Scientist: How does a nanobody grip a site where oily side chains lie among charged ones? Our target, the mRNA interferase RelE/StbE from Halolactibacillus, offers hydrophobic residues on a strand and nearby helices, but lysines and acidic residues surround them.

The target sequence is: MYDITFTRHSEKYFKKLKEKPLKKMYKLTLEKIQFNPYSGQQKRGDLSKVYSFDMRYQGVNYEIAYLIIEHPQSKIVVILAGTRENFYEQLKRLI

The starting nanobody is: QVQLVESGGGLVQAGGSLRLSCAVSGRTLSDFRMGWFRQAPGKEREFVAGIMTLLDLTYVADSAKGRFTISRDNAKNSVYLQMDSLKPEDTALYYCAAKGASNYSSNSLEEGYQYWGQGTQVTVSS

A model of the two together, with the target as the first chain:
Amino acid sequence: MYDITFTRHSEKYFKKLKEKPLKKMYKLTLEKIQFNPYSGQQKRGDLSKVYSFDMRYQGVNYEIAYLIIEHPQSKIVVILAGTRENFYEQLKRLI
Amino acid sequence: QVQLVESGGGLVQAGGSLRLSCAVSGRTLSDFRMGWFRQAPGKEREFVAGIMTLLDLTYVADSAKGRFTISRDNAKNSVYLQMDSLKPEDTALYYCAAKGASNYSSNSLEEGYQYWGQGTQVTVSS
Repeated sequence: MYDITFTRHSEKYFKKLKEKPLKKMYKLTLEKIQFNPYSGQQKRGDLSKVYSFDMRYQGVNYEIAYLIIEHPQSKIVVILAGTRENFYEQLKRLI
Repeated sequence: QVQLVESGGGLVQAGGSLRLSCAVSGRTLSDFRMGWFRQAPGKEREFVAGIMTLLDLTYVADSAKGRFTISRDNAKNSVYLQMDSLKPEDTALYYCAAKGASNYSSNSLEEGYQYWGQGTQVTVSS
């Protein structure tokens, strides 16, 4: 099981969430990532260090993007979460 | 001004259960990432479990995985450690600890705790 951390950007996103079922879906997904972060989808090209995990909630597609750090201690860094709309462009700005 | 007070320790038979409580005063629980640590005689203090303010994400050390569960209750400003299937090796002084949610000097679960309780003794007999 990996330790999990958040960038300031991703932390602010999760702190603003009000809808409890959406928060619960994010929590369950982050727990899956903590258990096996390599089960996520590795991004391509210049984002190949980034992994993502997709979710569907009430007909809308959501995504979590994260980094896997193995040394000196294994951890996950959550860099972006949100709807899939413009997700790739937002991710490129953060990397 | 921030105080952490543990309770719920005691003597229990192997295979038994205990629930530890940590009451936080002086600040709201949402300001902190909370953890449980333990120290057996002659051993270094070790991390047991942690809970974040963000989404209530938890992490449990491998020695306690599947047996211990960390939780919190914002209304009581308290954090709990439910300990099941206790073993004699779990005998230790258990500490509640807190660190600020924005402590950038430590991204580790196990380091950077600023506030500590007095500890509560857990003794597991064979």

Colleague: It has to cover the nonpolar surface while leaving polar groups with water or a partner. Initially, the binder's CDR2 loop lays Met52, Leu54, Leu55 and Leu57 across a patch that includes target Ile4, Phe6, Phe14 and Leu30, while CDR1 and CDR3 meet target Asp3. Numbering is sequential along each chain, not by an antibody scheme. The structures and all effects on binding are a prediction model's presumably sensible estimates, and none is a measurement.

Scientist: Let's compare each mutant with its parent, the best design so far. What does Y59S do in CDR2?

Colleague: Predicted affinity is lower. Binder Tyr59 rests against target Met1, whereas the serine mutant cannot be placed reliably. A broad ring probably gives methionine a surface that little serine cannot supply.

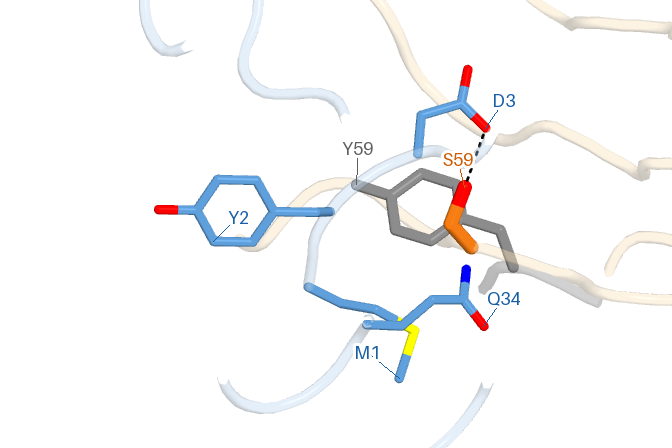
Y59S is shown near target Met1, Tyr2 and Asp3, with the old side chain gray, the new one orange and target residues blue. Each close-up shows one of several predicted models, with close polar atoms joined by dashes; the description keeps to bonds found in a majority of the models.

Scientist: And L55D, in the same loop?

Colleague: That brings a large predicted loss. Binder Leu55 lies against target Phe14 and Lys23, and with aspartate the pose is uncertain. Even with a lysine nearby, stripping water from a carboxylate beside an aromatic ring is likely to be costly.

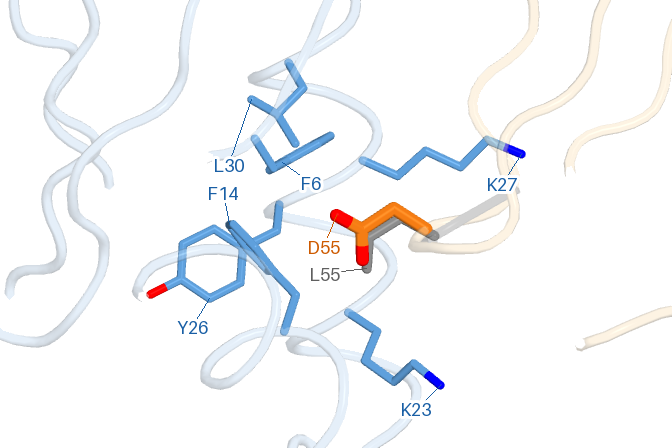
L55D is overlaid on the parent's pose, near target Phe14, Lys23 and Lys27.

Scientist: What about N107L in CDR3?

Colleague: It gives a predicted gain and becomes the parent. Binder Asn107 only grazes target Asp3, Thr5 and Lys75. Leu107 makes a backbone hydrogen bond to Asp3, and binder Ser108 adds backbone and side-chain bonds to it. In exchange, binder Arg33 loses its salt bridge to that aspartate, and Leu109 lets go of it too. Leucine may help by changing how the loop sits, since its own new contact involves backbone.

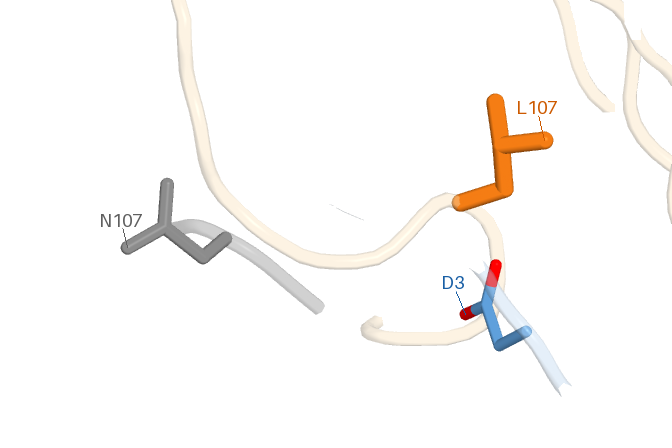
N107L appears beside target Asp3, with the old binder overlaid on the new pose.

Scientist: Next door, how does S106K fare?

Colleague: Predicted affinity is much lower. Binder Ser106 nestles against target Asp3, while lysine merely brushes target Lys75. Binder Leu107 and Ser108 lose their bonds to Asp3, although Leu109 touches it again. The long side chain seems to disturb the loop without finding a salt bridge.

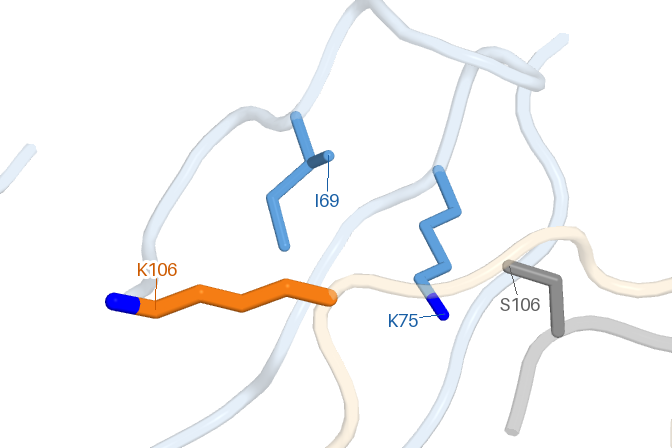
S106K appears near target Ile69 and Lys75, with the old binder overlaid on the new pose.

Scientist: Back in CDR2, what happens with L57I?

Colleague: The predicted loss is large. Binder Leu57 contacts target Phe6 and Leu30 in this parent, and the mutant has no dependable pose. Isoleucine is the same size but branches closer to the backbone, so shape may matter here.

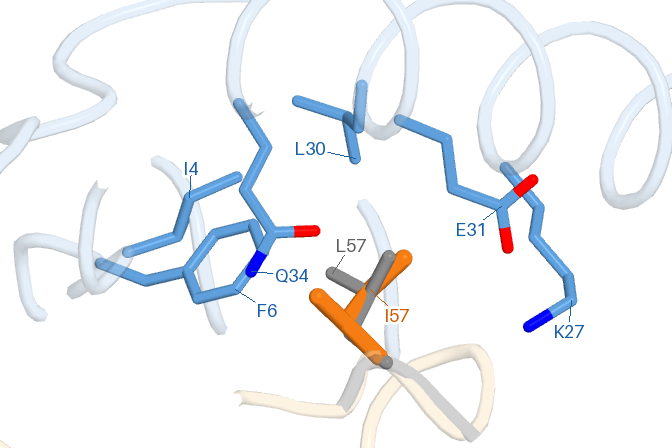
L57I is shown among target Ile4, Phe6 and Leu30.

Scientist: What does Y104P do to CDR3?

Colleague: Predicted affinity is essentially unchanged, so the parent stays. Binder Tyr104 lies along target Phe6, Thr7 and Arg8. Proline instead makes a backbone hydrogen bond to target Thr5, while binder Ser106 gains bonds to target Asp3 and Gln73. The new bonds may offset the lost packing.

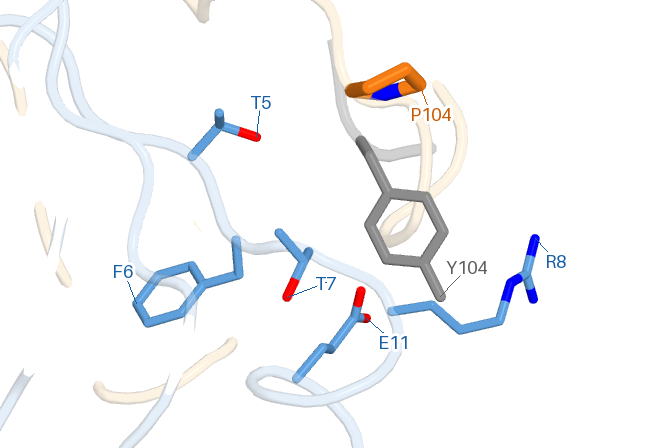
Y104P is shown alongside target Thr5, Phe6, Thr7 and Arg8.

Scientist: And D56I in CDR2?

Colleague: It is a predicted loss. Both residues make a backbone hydrogen bond to target Lys27, so the contacts do not explain it. Perhaps a negative charge suits the neighborhood of that lysine.

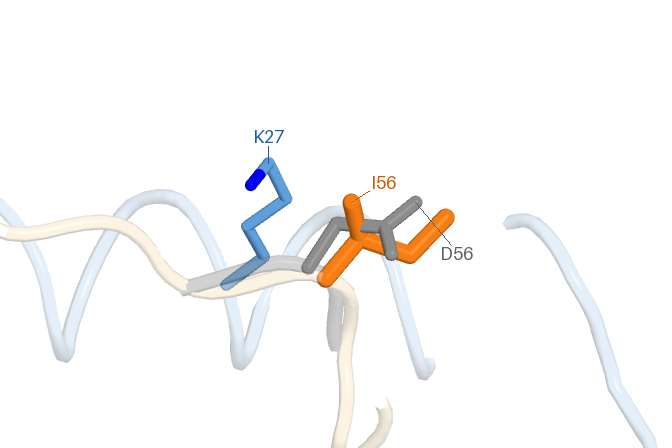
D56I is shown next to target Lys27.

Scientist: How about T58I, further along?

Colleague: Predicted affinity falls. The backbone hydrogen bond to target Gln34 survives, again leaving no clear cause. Threonine's hydroxyl might be more comfortable in water than an added hydrocarbon.

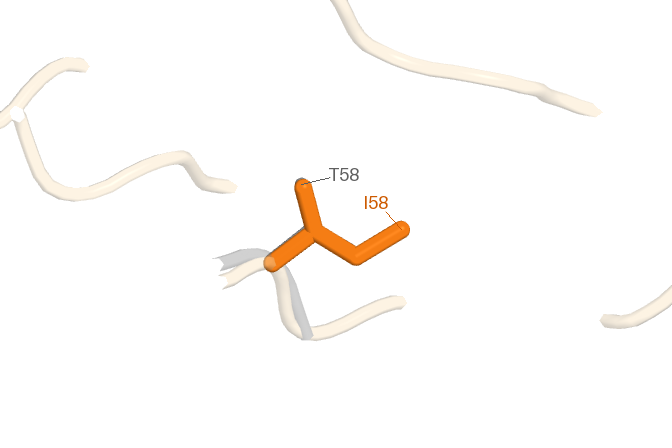
T58I is shown with no target residue close enough to draw.

Scientist: What comes of R33K in CDR1?

Colleague: Predicted affinity is higher, and the parent is now N107L+R33K. Binder Arg33, by this stage, forms a salt bridge with target Glu11, while lysine has no persistent target contact. Elsewhere, binder Met52 gains packing against target Ile4, and binder Ser106 and Ser108 gain hydrogen bonds to target Asp3 and Gln73, respectively. The benefit looks indirect, possibly from letting the other loops settle.

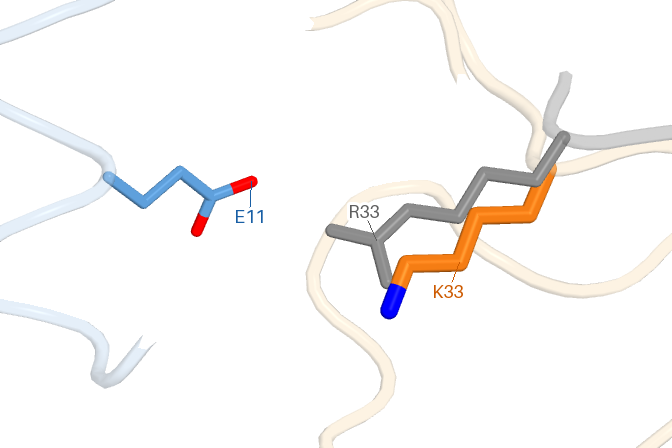
R33K is shown near target Glu11.

Scientist: What does L57I do in this parent?

Colleague: It lowers predicted affinity. Binder Leu57 touches target Ile4, Phe6 and Leu30, and isoleucine trades Phe6 for target Lys27. Binder Lys33 and Tyr104 pick up target Glu11, but binder Leu55 and Ser106 lose packing against target Lys27 and Asp3, respectively. Leucine's shape appears better suited to reaching Phe6.

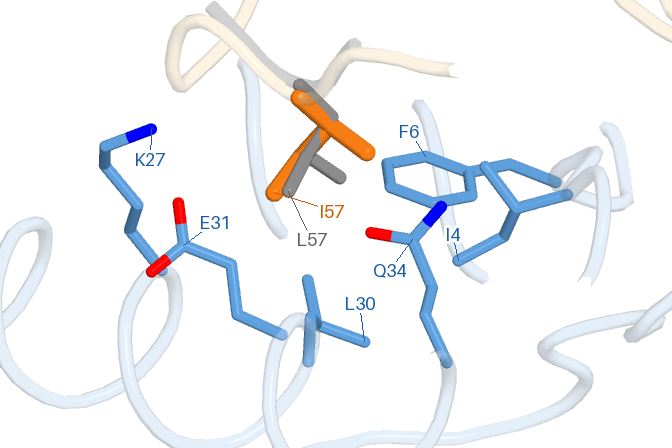
L57I is shown with target Ile4, Phe6, Lys27 and Leu30.

Scientist: And L107R in CDR3?

Colleague: A large predicted loss follows. Binder Leu107's backbone bond to target Asp3 gives way to a glancing contact with target Thr5. Binder Leu109 bonds to Asp3, but Ser106 releases it, and binder Met52 leaves target Ile4. Arginine apparently favors a different loop arrangement.

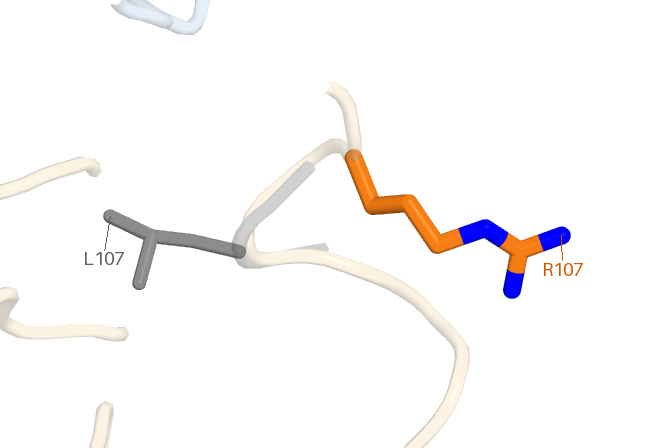
L107R is shown with the old binder overlaid on the new pose and no target residue close enough to draw.

Scientist: What is the effect of L54S in CDR2?

Colleague: Predicted affinity drops sharply. Binder Leu54 sits among target Phe6, Glu11, Phe14 and Lys15. Serine instead makes a backbone bond to target Lys23, and binder Leu55 and Asp56 lose their bonds to target Lys27. New contacts from CDR1 and CDR3 seem unable to repay the loss of this hydrophobic anchor.

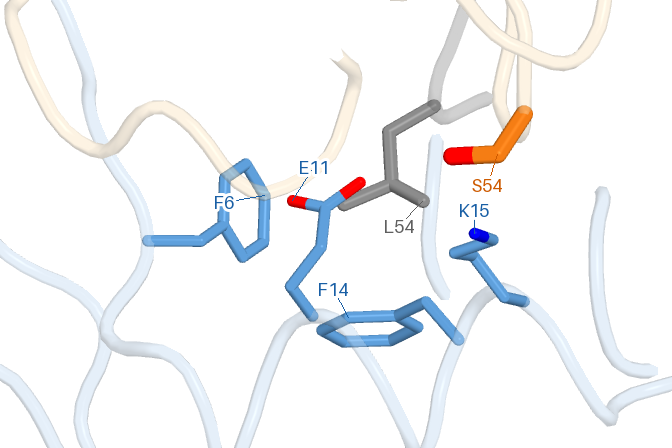
L54S is shown among target Phe6, Glu11, Phe14 and Lys15.

Scientist: And its neighbor, with L55I?

Colleague: Here too the predicted loss is large. Binder Leu55 presses against target Phe14, Lys23 and Lys27, with a backbone bond to Lys27. Isoleucine swaps Lys23 for target Tyr26 and loses that bond. Despite some new contacts nearby, binder Asp56 loses its Lys27 bond and binder Leu57 leaves target Phe6. Branching near the backbone may shift the whole loop.

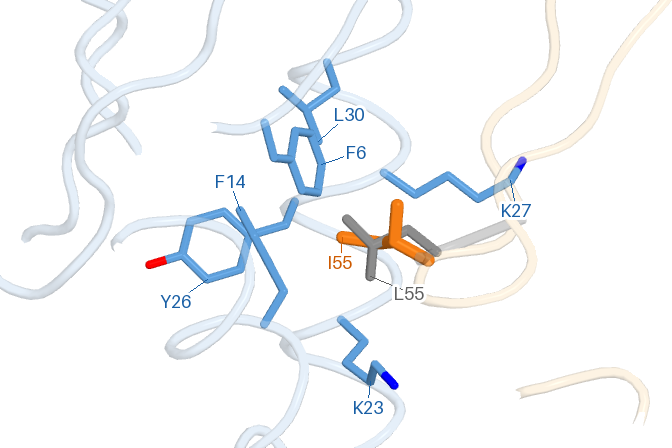
L55I is shown against target Phe14, Lys23, Tyr26 and Lys27.

Scientist: What if L107N restores the original CDR3 residue?

Colleague: Predicted affinity is far lower. Asparagine hardly reaches target Thr5. Binder positions 107 and 108 lose their backbone bonds to target Asp3 and binder Ser106 disengages, while Leu109 bonds there instead. That supports a role for leucine in positioning the loop.

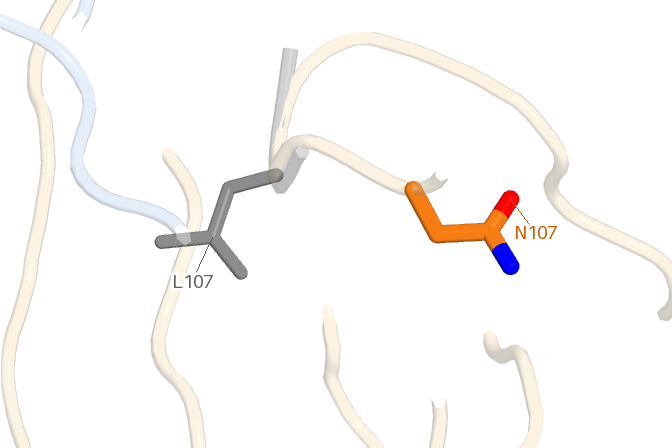
L107N is shown with the old binder overlaid on the new pose and no target residue near enough to include.

Scientist: How does Y59Q turn out in CDR2?

Colleague: It produces a large predicted loss. Binder Tyr59 spans target Met1, Tyr2 and Asp3, while glutamine keeps only Asp3. Binder Leu57 and Tyr104 gain contacts, but Met52 leaves target Ile4 and binder Ser108 loses its backbone bond to Asp3. As with serine, the ring's breadth is probably what is missing.

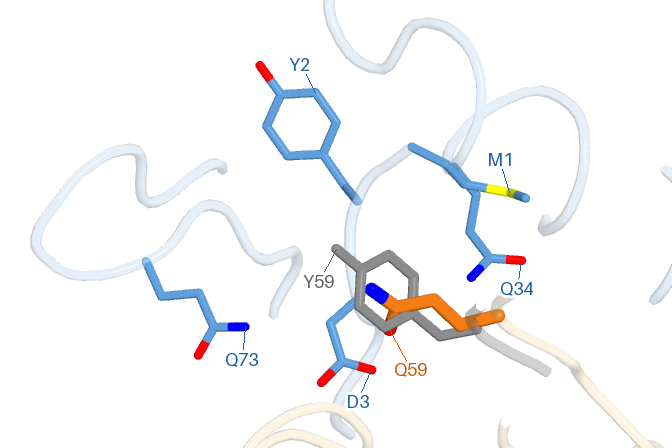
Y59Q is shown beside target Met1, Tyr2 and Asp3.

Scientist: What about Y104R in CDR3?

Colleague: This is a predicted gain, and the mutation joins the parent. Binder Tyr104 now only skims target Thr5, Phe6 and Thr7, whereas arginine settles against Thr7. It also approaches target Arg8, which should repel it, so the contacts explain the gain only partly.

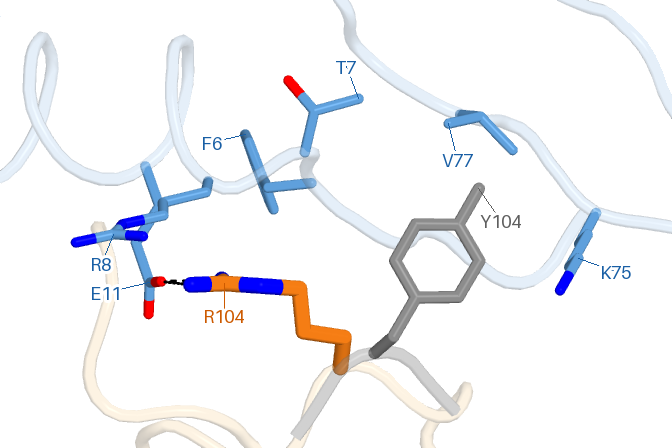
Y104R is shown near target Thr7, Arg8 and Glu11.

Scientist: With that arginine present, what does L57I do?

Colleague: Predicted affinity is much lower. Of binder Leu57's partners, target Ile4, Phe6 and Leu30, isoleucine retains only Leu30. Binder Leu55 also stops packing against target Lys27. Losses in different parents strengthen the case for a shape requirement.

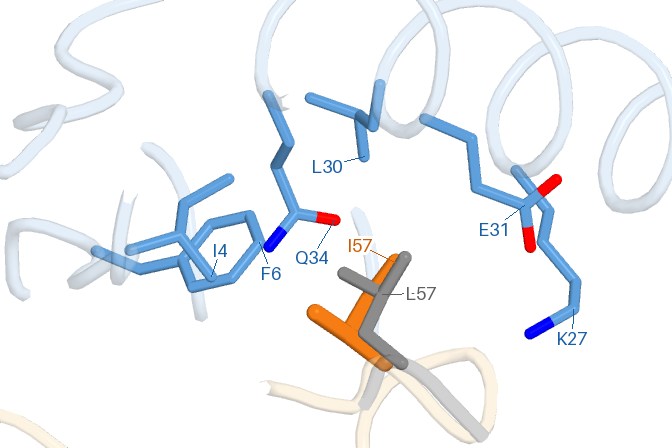
L57I is shown facing target Ile4, Phe6, Lys27 and Leu30.

Scientist: And R104L in CDR3?

Colleague: The result is a predicted loss. Leucine keeps arginine's contact with target Thr7, packs against target Arg8 without the charge conflict, and adds a backbone bond to target Thr5. Those contacts look favorable and do not account for the outcome.

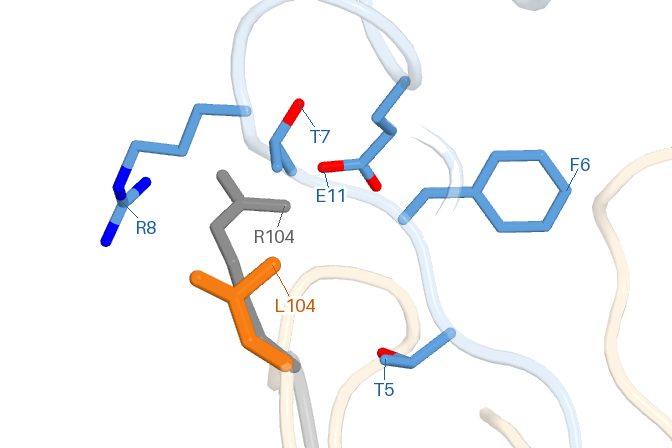
R104L is shown alongside target Thr5, Thr7 and Arg8.

Scientist: What does L107Y do in that loop?

Colleague: Predicted affinity falls steeply. Tyrosine lies across target Thr5, Phe6 and Thr7, but binder positions 106 to 108 lose hydrogen bonds to target Asp3. Binder Leu109 bonds there instead, and binder Glu110 brings its negative charge near the aspartate. The added packing seems to come at the expense of the loop's alignment.

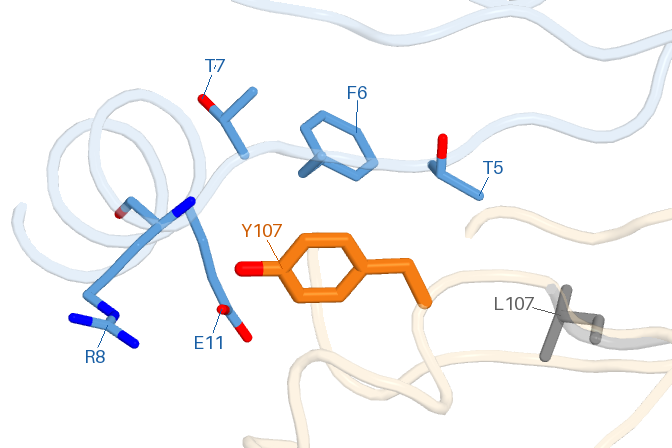
L107Y appears near target Thr5, Phe6 and Thr7, with the old binder overlaid on the new pose.

Scientist: Which design comes out best overall?

Colleague: It is R33K+Y104R+N107L, with a confidently modelled interface and a large predicted gain over the start.

Its sequence is: QVQLVESGGGLVQAGGSLRLSCAVSGRTLSDFKMGWFRQAPGKEREFVAGIMTLLDLTYVADSAKGRFTISRDNAKNSVYLQMDSLKPEDTALYYCAAKGASNRSSLSLEEGYQYWGQGTQVTVSS

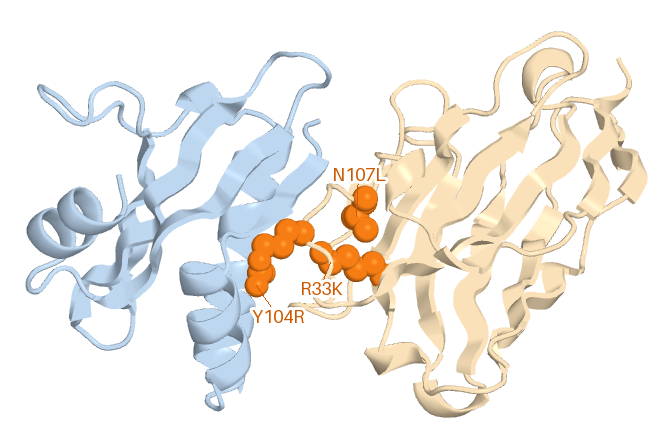
The final complex is shown with the target pale blue, the binder pale orange and the side chains changed by R33K+Y104R+N107L as orange spheres.

Scientist: So what does this target want from a binder?

Colleague: The predictions favor leucines at binder positions 54, 55 and 57, joining Met52 over target Ile4, Phe6, Phe14 and Leu30. They favor Tyr59's broad ring against the target's N-terminus, and binder Asp56 and Thr58 over isoleucine, with backbone bonds to target Lys27 and Gln34. In CDR3, they favor Ser106, Leu107 and Ser108 hydrogen bonding around target Asp3. Binder Lys33 and Arg104 are also preferred, for less certain reasons.

The changes to avoid, by these predictions, are small polar residues at binder 54 or 55, isoleucine at 55 or 57, and loss of the ring at 59. They also disfavor lysine at 106 and arginine, asparagine or tyrosine at 107, each of which loosens that segment's modelled hold on target Asp3.